# Designing a minibinder for a lipocalin-like protein

The target is a lipocalin-like domain-containing protein from Planctomycetales.

Target sequence: MPTNPFVGAWKLLSSEMRTSAGEVLYPLGPDCAGSLLFDVTGVLSAHLMRPNRPMFASGDIVRGTDDEIKAAYQGYVAFWAKYKFDEAKRELTYVIDGSLFPNWVCHTNLRFYEFEGNRLTFRTPPFLMAGTELVGVLIWERVS

Starting minibinder: DEDEDEDDDKPLSIEELKKLREEYGFKLFFQLMHGGGYYDLLRDEGLDITNKEDRKKAYKYIKENPEKFPAFKAARKAVREFRKKQ

Predicted starting complex, target first:
Amino acid sequence: MPTNPFVGAWKLLSSEMRTSAGEVLYPLGPDCAGSLLFDVTGVLSAHLMRPNRPMFASGDIVRGTDDEIKAAYQGYVAFWAKYKFDEAKRELTYVIDGSLFPNWVCHTNLRFYEFEGNRLTFRTPPFLMAGTELVGVLIWERVS
Amino acid sequence: DEDEDEDDDKPLSIEELKKLREEYGFKLFFQLMHGGGYYDLLRDEGLDITNKEDRKKAYKYIKENPEKFPAFKAARKAVREFRKKQ
Repeated sequence: MPTNPFVGAWKLLSSEMRTSAGEVLYPLGPDCAGSLLFDVTGVLSAHLMRPNRPMFASGDIVRGTDDEIKAAYQGYVAFWAKYKFDEAKRELTYVIDGSLFPNWVCHTNLRFYEFEGNRLTFRTPPFLMAGTELVGVLIWERVS
Repeated sequence: DEDEDEDDDKPLSIEELKKLREEYGFKLFFQLMHGGGYYDLLRDEGLDITNKEDRKKAYKYIKENPEKFPAFKAARKAVREFRKKQ
């Protein structure tokens, strides 16, 4: 029976977009924070955020300004999904069950993965933005 | 629709990507990383984005089918708007 090396808790070390020339962007900033949990039942839960999103000045959960609400939303990614992995291909696939951005629900995502010590690196398939080819790279470190 | 054709394929420099990210927000960039099911749609068309030969066909398919790939359609609009301001 295959072991599941994903199970546990992981903290985000880096969220990057890389050009084919090796240049690096940080879409959530270089100090992006995140938490990723994998369980034995085949569920993952992911949270990524900008660490310094403006607080609501009112202190009231329902009384944010439009700009505060936009910043809170735009600085956060959250979803949970059912996952499977293929050790031979080093591929993880997951189907999103719930997401802060609702348009991701029911969609399948593919990530290439590599384990190295306590680190887990995910890479997206390449994608084109205008004439520039990019790959997303997320680097995680095991907490448990 | 009338704004869609010019400069769509012109590469973005790293400095332009940084400005675009700052002006149009990180959600646009992160939405492209996830693609909202674009892997499914390409796979259903028999296109493997990780294969070099299929990758060019996949990019062409995405460009020719903007209604199926709203994240990429939104990105092209954002780039056009960005370039008009520069």

Nothing here is measured in an experiment: the structures and the effects on binding are all computational predictions.

1. What do F29Y, L32A and Y59Q do to the starting binder? The mutant is computed to be strongly unfavorable, so the start remains the incumbent, the best design so far. In helix 3, F29 packs on the target's M17 and M129, and tyrosine keeps only M129. L32 rests on the target's F127 and M129, where alanine makes no steady contact. In helix 5, Y59 lies against the target's F127, L128 and E133 and hydrogen-bonds to E133, while glutamine retains only L128. All three thin the packing on one largely hydrophobic patch, a likely cause of the loss.

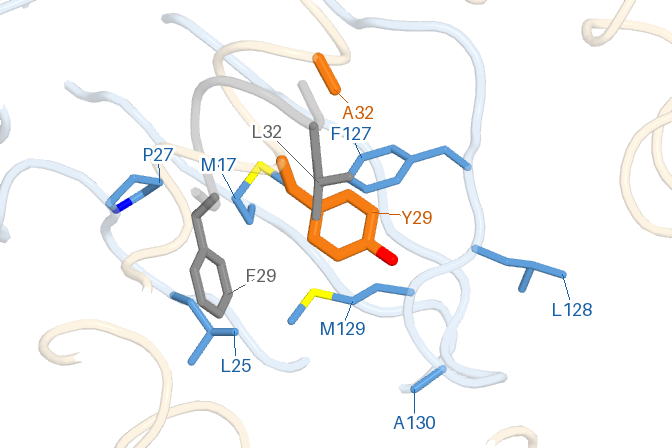
F29Y and L32A near the target's M17, F127 and M129, with old side chains in gray, new ones in orange and target residues in blue. The close-ups each come from a single predicted structure, whose polar contacts are dashed; the description keeps to bonds found in a majority of the models.

2. How do I14F and R21M in helix 2 fare? They are computed to be favorable, and the mutant becomes the incumbent. Phenylalanine keeps isoleucine's contacts with the target's E23 and L25 and adds V24. R21 hydrogen-bonds to the backbone of the target's Y26 and P27, but sits near the like charge of the target's R50. Methionine trades those bonds for packing on the target's M17 and L25, and still touches P27. Broader nonpolar contact and less repulsion could both contribute.

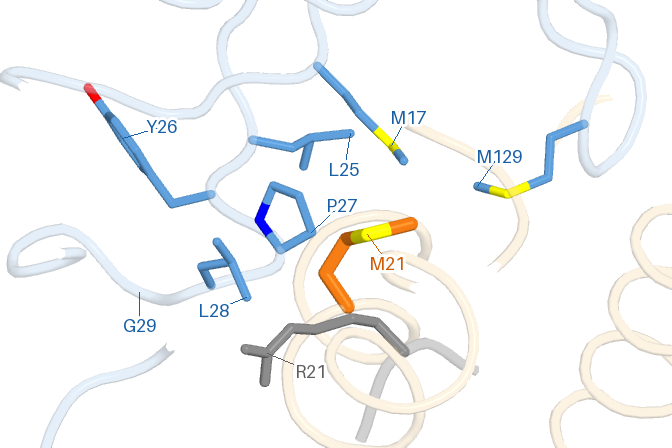
R21M beside the target's M17, L25, Y26 and P27.

3. What about F26P and Q31N in helix 3? This pair is also computed to be favorable and is carried forward. F26 packs on the target's L28 and R50, whereas proline meets P27, R50 and Q74. It sits at the start of the helix, where its ring is generally easy to accommodate. Q31 has no steady partner, but the shorter asparagine hydrogen-bonds to the target's W104. The binder's K27 also gains a backbone hydrogen bond to the target's Q74, so this end of the helix may be better seated.

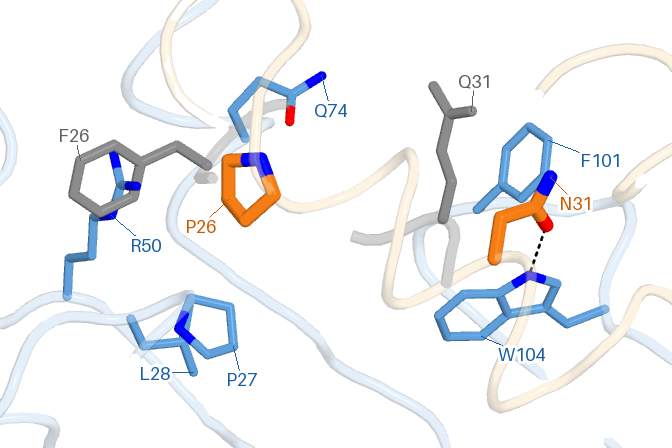
F26P and Q31N with the target's P27, R50, Q74 and W104.

4. Do E16Q, L42R and N51D make a difference? Their computed effect is neutral, and the incumbent stays. Binder positions 16 and 51 have no steady target contact before or after. In helix 4, arginine forms a salt bridge with the target's E91, where leucine had no partner. Meanwhile the binder's L17 loses its packing on the target's L25 and M129, which may offset the new charge pair.

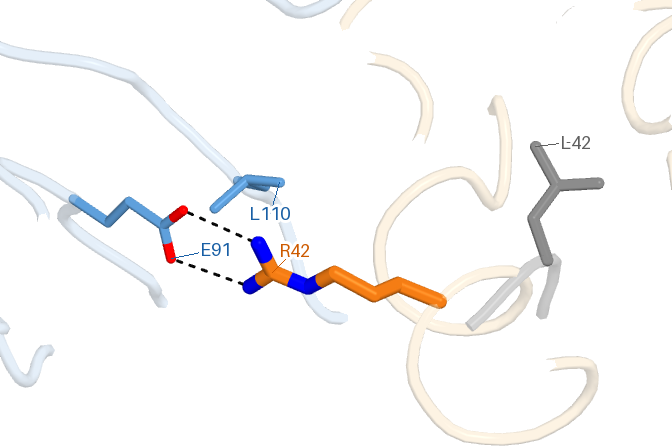
L42R near the target's E91 and L110, with the old binder laid onto the new pose.

5. What happens with G35S and I49T? The mutant is computed to be about level with the incumbent and is not kept. Serine in helix 3 only grazes the target's N109, where glycine has no steady contact. In the loop at binder position 49, threonine packs on the target's P125 just as isoleucine does. Little changes at either site, which fits the result.

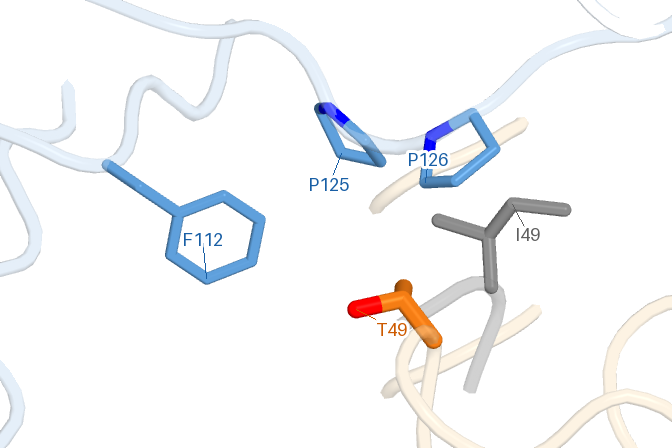
I49T next to the target's F112, P125 and P126.

6. And K10I with R43Y? No real change is computed, so neither is adopted. The loop residue K10 only brushes the target's A130, and isoleucine brushes A130 and G131. In helix 4, R43 has a faint contact with the target's T108 that tyrosine does not keep. Both positions seem too peripheral for a hydrophobic side chain to find much to cover.

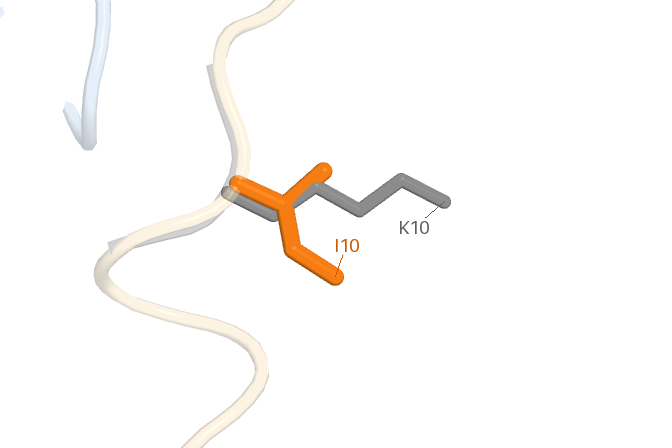
K10I, with no target residue close enough to be drawn.

7. Where do G37I and K52P lead? The pair is computed to be neutral, leaving the incumbent in place. G37, in a loop, hardly reaches the target's H107, while I37 packs on it and hydrogen-bonds to it through the backbone. Position 52, in helix 5, has no steady target contact as lysine or proline. The contacts do not explain why the closer fit brings no gain.

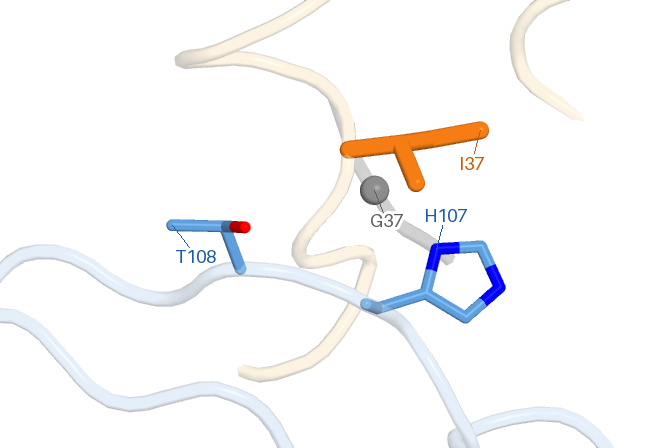
G37I beside the target's H107 and T108.

8. What comes of combining M21L, L42R and I49T? The combination is computed to be favorable, and all three enter the incumbent. Leucine packs on the target's L25 and P27, as methionine does in the previous incumbent. R42 again pairs with the target's E91. This time T49 moves from the target's P125 to P126, packing on it and hydrogen-bonding to its backbone. The binder's L12 also gains packing on the target's T132. L42R and I49T each appeared in a neutral mutant, so the gain might come from the less flexible leucine, the new hydrogen bond or the combination. None is tested alone.

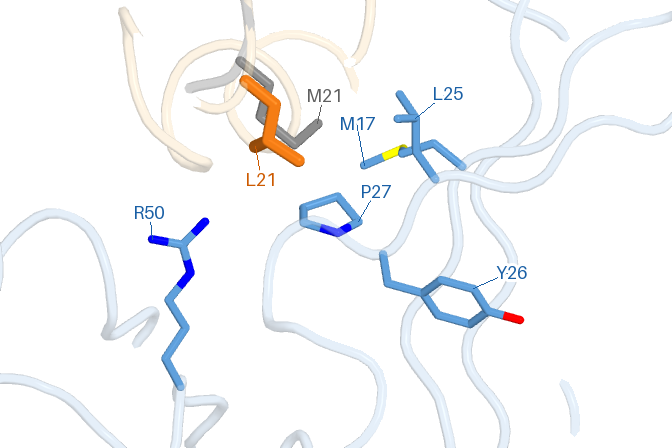
M21L with the target's L25, Y26 and P27.

9. How does the binder respond to L21Y and L28S? The computed effect is strongly unfavorable, and the mutant is dropped. Tyrosine keeps the packing on the target's L25 and P27 and adds hydrogen bonds to the backbone of Y26 and P27. In helix 3, however, the binder's L28 packs on the target's M129, and serine has no steady contact. The binder's P26 also comes away from the target's L28 and R50. Lost cover on M129 and a bulky ring at position 21 are both plausible causes.

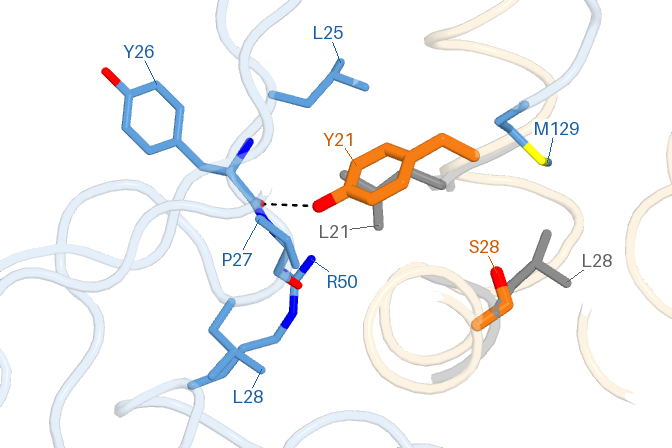
L21Y and L28S near the target's L25, Y26, P27 and M129.

10. What is the effect of K27R and F72W? Together they are computed to be unfavorable, and the incumbent holds. K27, in helix 3, hydrogen-bonds to the backbone of the target's Y73 and Y76, bonds to Q74 through its own backbone, and packs on Q74 and V77. Arginine keeps only the Q74 packing. In helix 6, F72 lies on the target's L128 and A130, while tryptophan merely skims L128. Each replacement is chemically similar but larger, and each seems to fit less well.

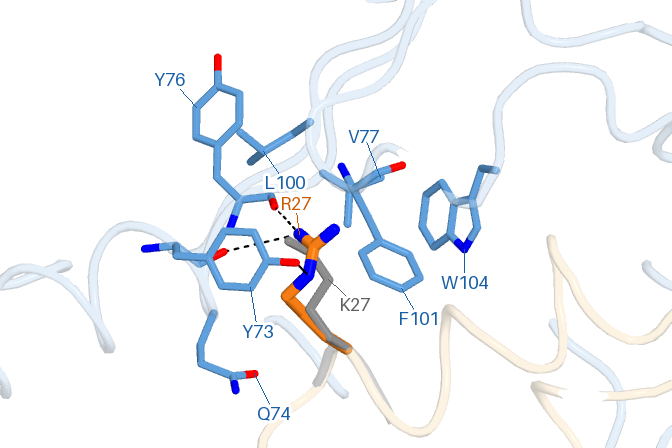
K27R among the target's Y73, Q74, Y76 and V77.

11. How about L21F with R76M? This mutant is computed to be unfavorable and is set aside. Phenylalanine leaves the target's L25 and P27 for M17 and M129. Methionine in helix 6 gains packing on the target's A130, where arginine has no steady contact. Elsewhere, the binder's K27 loses its backbone bond to the target's Q74 and its packing on V77. Both aromatics tried at position 21 belong to losing mutants, hinting that an aliphatic chain suits it better.

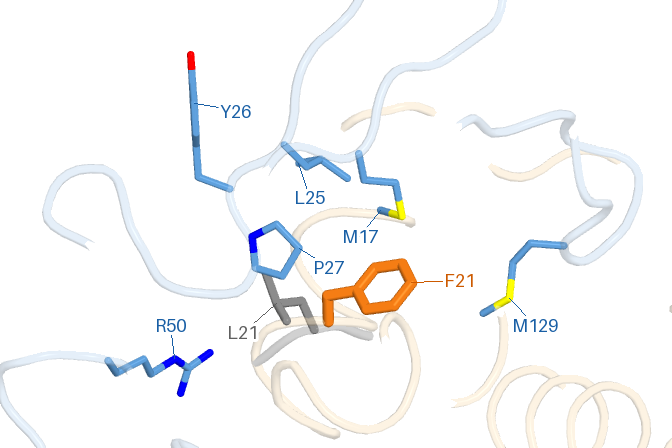
L21F near the target's M17, L25, P27 and M129.

12. What follows from K27R, L32K and Y59F? The three are computed to be unfavorable, so nothing is carried forward. Here R27 keeps hydrogen bonds to the target's Y73, Q74 and Y76, but again loses V77. K32 preserves leucine's packing on the target's F127 and M129 and bonds to the backbone of L128, though it brings a charge to a nonpolar patch. F59 still packs on the target's F127 and L128 and adds P126, but without a hydroxyl it cannot hydrogen-bond to E133. Any of these could carry the cost.

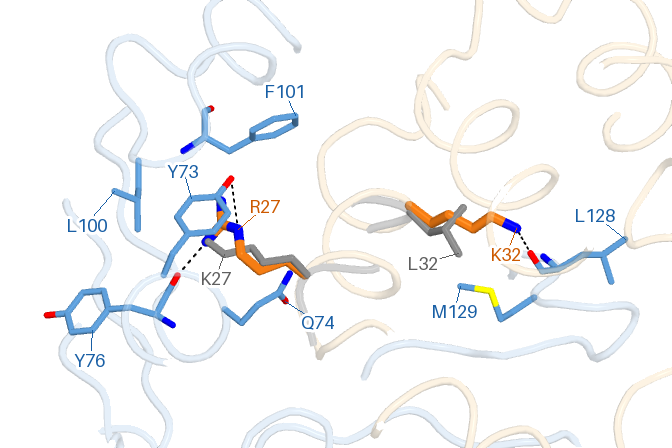
K27R and L32K with the target's Y73, Q74, Y76, L128 and M129.

13. What do P11L, L32Y and Y39L bring? The computed result is strongly unfavorable, and the incumbent is unchanged. L11, in a loop, packs on the target's G131, which proline only grazes. Y32 keeps the target's F127 but exchanges M129 for L128. In helix 4, Y39 spans the target's T93, T108 and L110, and leucine swaps T93 for N109. The binder's N31 also loses its hydrogen bond to the target's W104, suggesting a disturbance along helix 3.

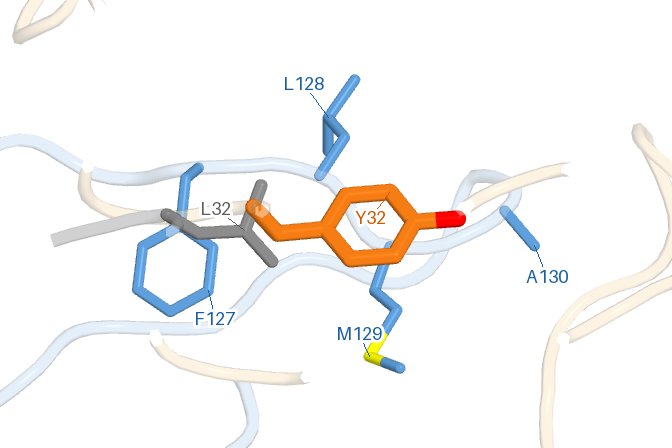
L32Y against the target's F127, L128 and M129.

14. Does pairing G25N with L32F change things? It is computed to be unfavorable, and the pair is discarded. G25, in the loop before helix 3, lightly touches the target's Q74, and asparagine has no steady contact. F32 keeps the target's F127 and M129 and adds L128. However, the binder's P26 loses the target's L28, and the binder's K27 loses its backbone bond to the target's Q74. The turn may need glycine's flexibility, or the ring may nudge the helix.

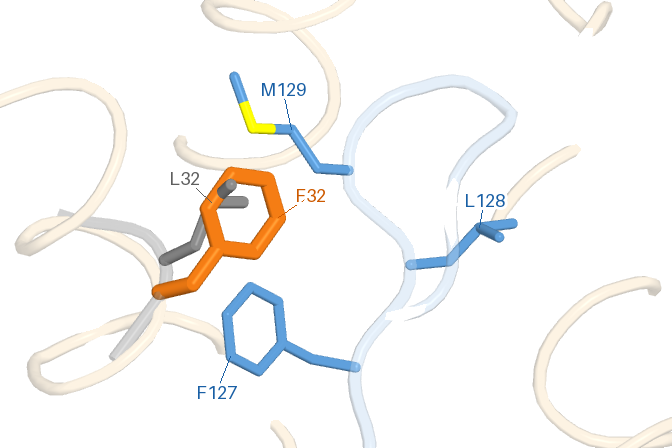
L32F beside the target's F127, L128 and M129.

15. What happens with D9E and P26E? These are computed to be unfavorable, and the incumbent stands. At position 9 in helix 1, either acid only brushes the target's G131. E26 keeps proline's packing on the target's P27, L28 and Q74, forms a salt bridge with R50 and bonds to the backbone of G75. Yet the binder's neighboring K27 loses its backbone bond to the target's Q74 and its packing on V77. Proline's shaping of the helix start may be worth more than the added polar contacts.

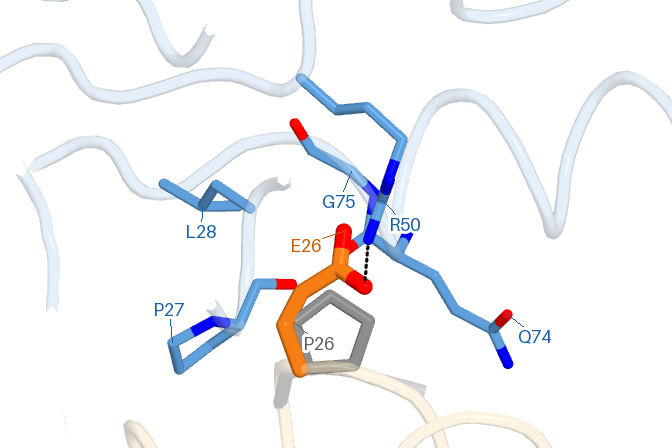
P26E with the target's P27, R50, Q74 and G75.

16. How do D9F and L32R compare with the incumbent? They are computed to be unfavorable and are not kept. F9 makes a backbone-to-backbone hydrogen bond with the target's G131, which aspartate scarcely touches. R32 behaves like the earlier lysine, packing on the target's F127 and M129 and bonding to the backbone of L128. Once again the binder's L28 loses the target's M129, so a long charged chain here may unsettle the nearby packing.

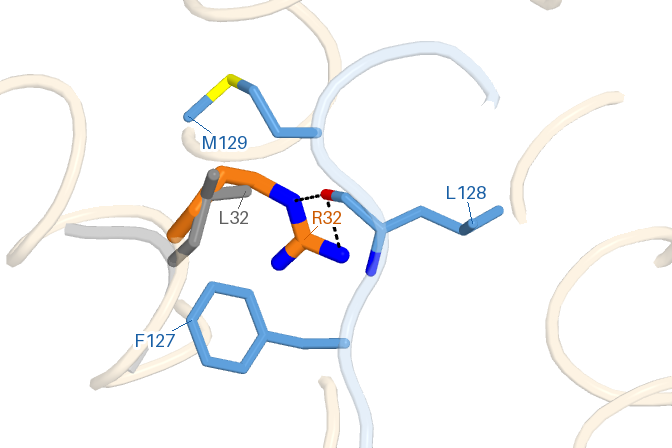
L32R near the target's F127, L128 and M129.

The best design overall is mutant 8, which carries I14F, R21L, F26P, Q31N, L42R and I49T relative to the start. It is computed to be far more favorable than the starting binder, and its predicted interface is confident.

Final sequence: DEDEDEDDDKPLSFEELKKLLEEYGPKLFFNLMHGGGYYDLRRDEGLDTTNKEDRKKAYKYIKENPEKFPAFKAARKAVREFRKKQ

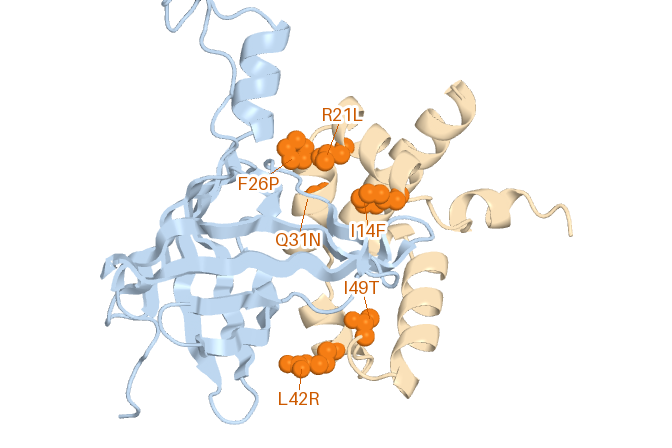
The final complex, with the target in pale blue, the binder in pale orange and side chains that differ from the start as orange spheres.

What does this target want from a binder? The predictions favor nonpolar cover over the target's M17, F127 and M129, supplied by the binder's L28, F29, L32 and M33. Every mutant that replaces L32 loses, whether the new residue is small, aromatic or charged, though each carries other mutations too. The binder's Y59 and F72 extend this cover to the target's L128, and the Y59 hydroxyl reaches E133. Along the target's E23 to P27, the predictions favor phenylalanine at binder position 14 and an uncharged aliphatic chain at 21.

At the start of helix 3, they favor glycine at 25, proline at 26 and lysine at 27, set against the target's Y73 to V77. The binder's F30, N31 and H34 gather around the target's W104, and the binder's Y39 covers the target's T93, T108 and L110. Arginine at 42 and threonine at 49 add polar links to the target's E91 and P126, though their individual worth is unresolved.

The predictions argue against shrinking the hydrophobic residues that face the target's F127 and M129, putting aromatics at 21 or 32, placing a charge at 32, or swapping K27 for arginine. Mutations at the fringe bring no computed gain, and an extra hydrogen bond or salt bridge seems a poor trade when it loosens the contacts already in place.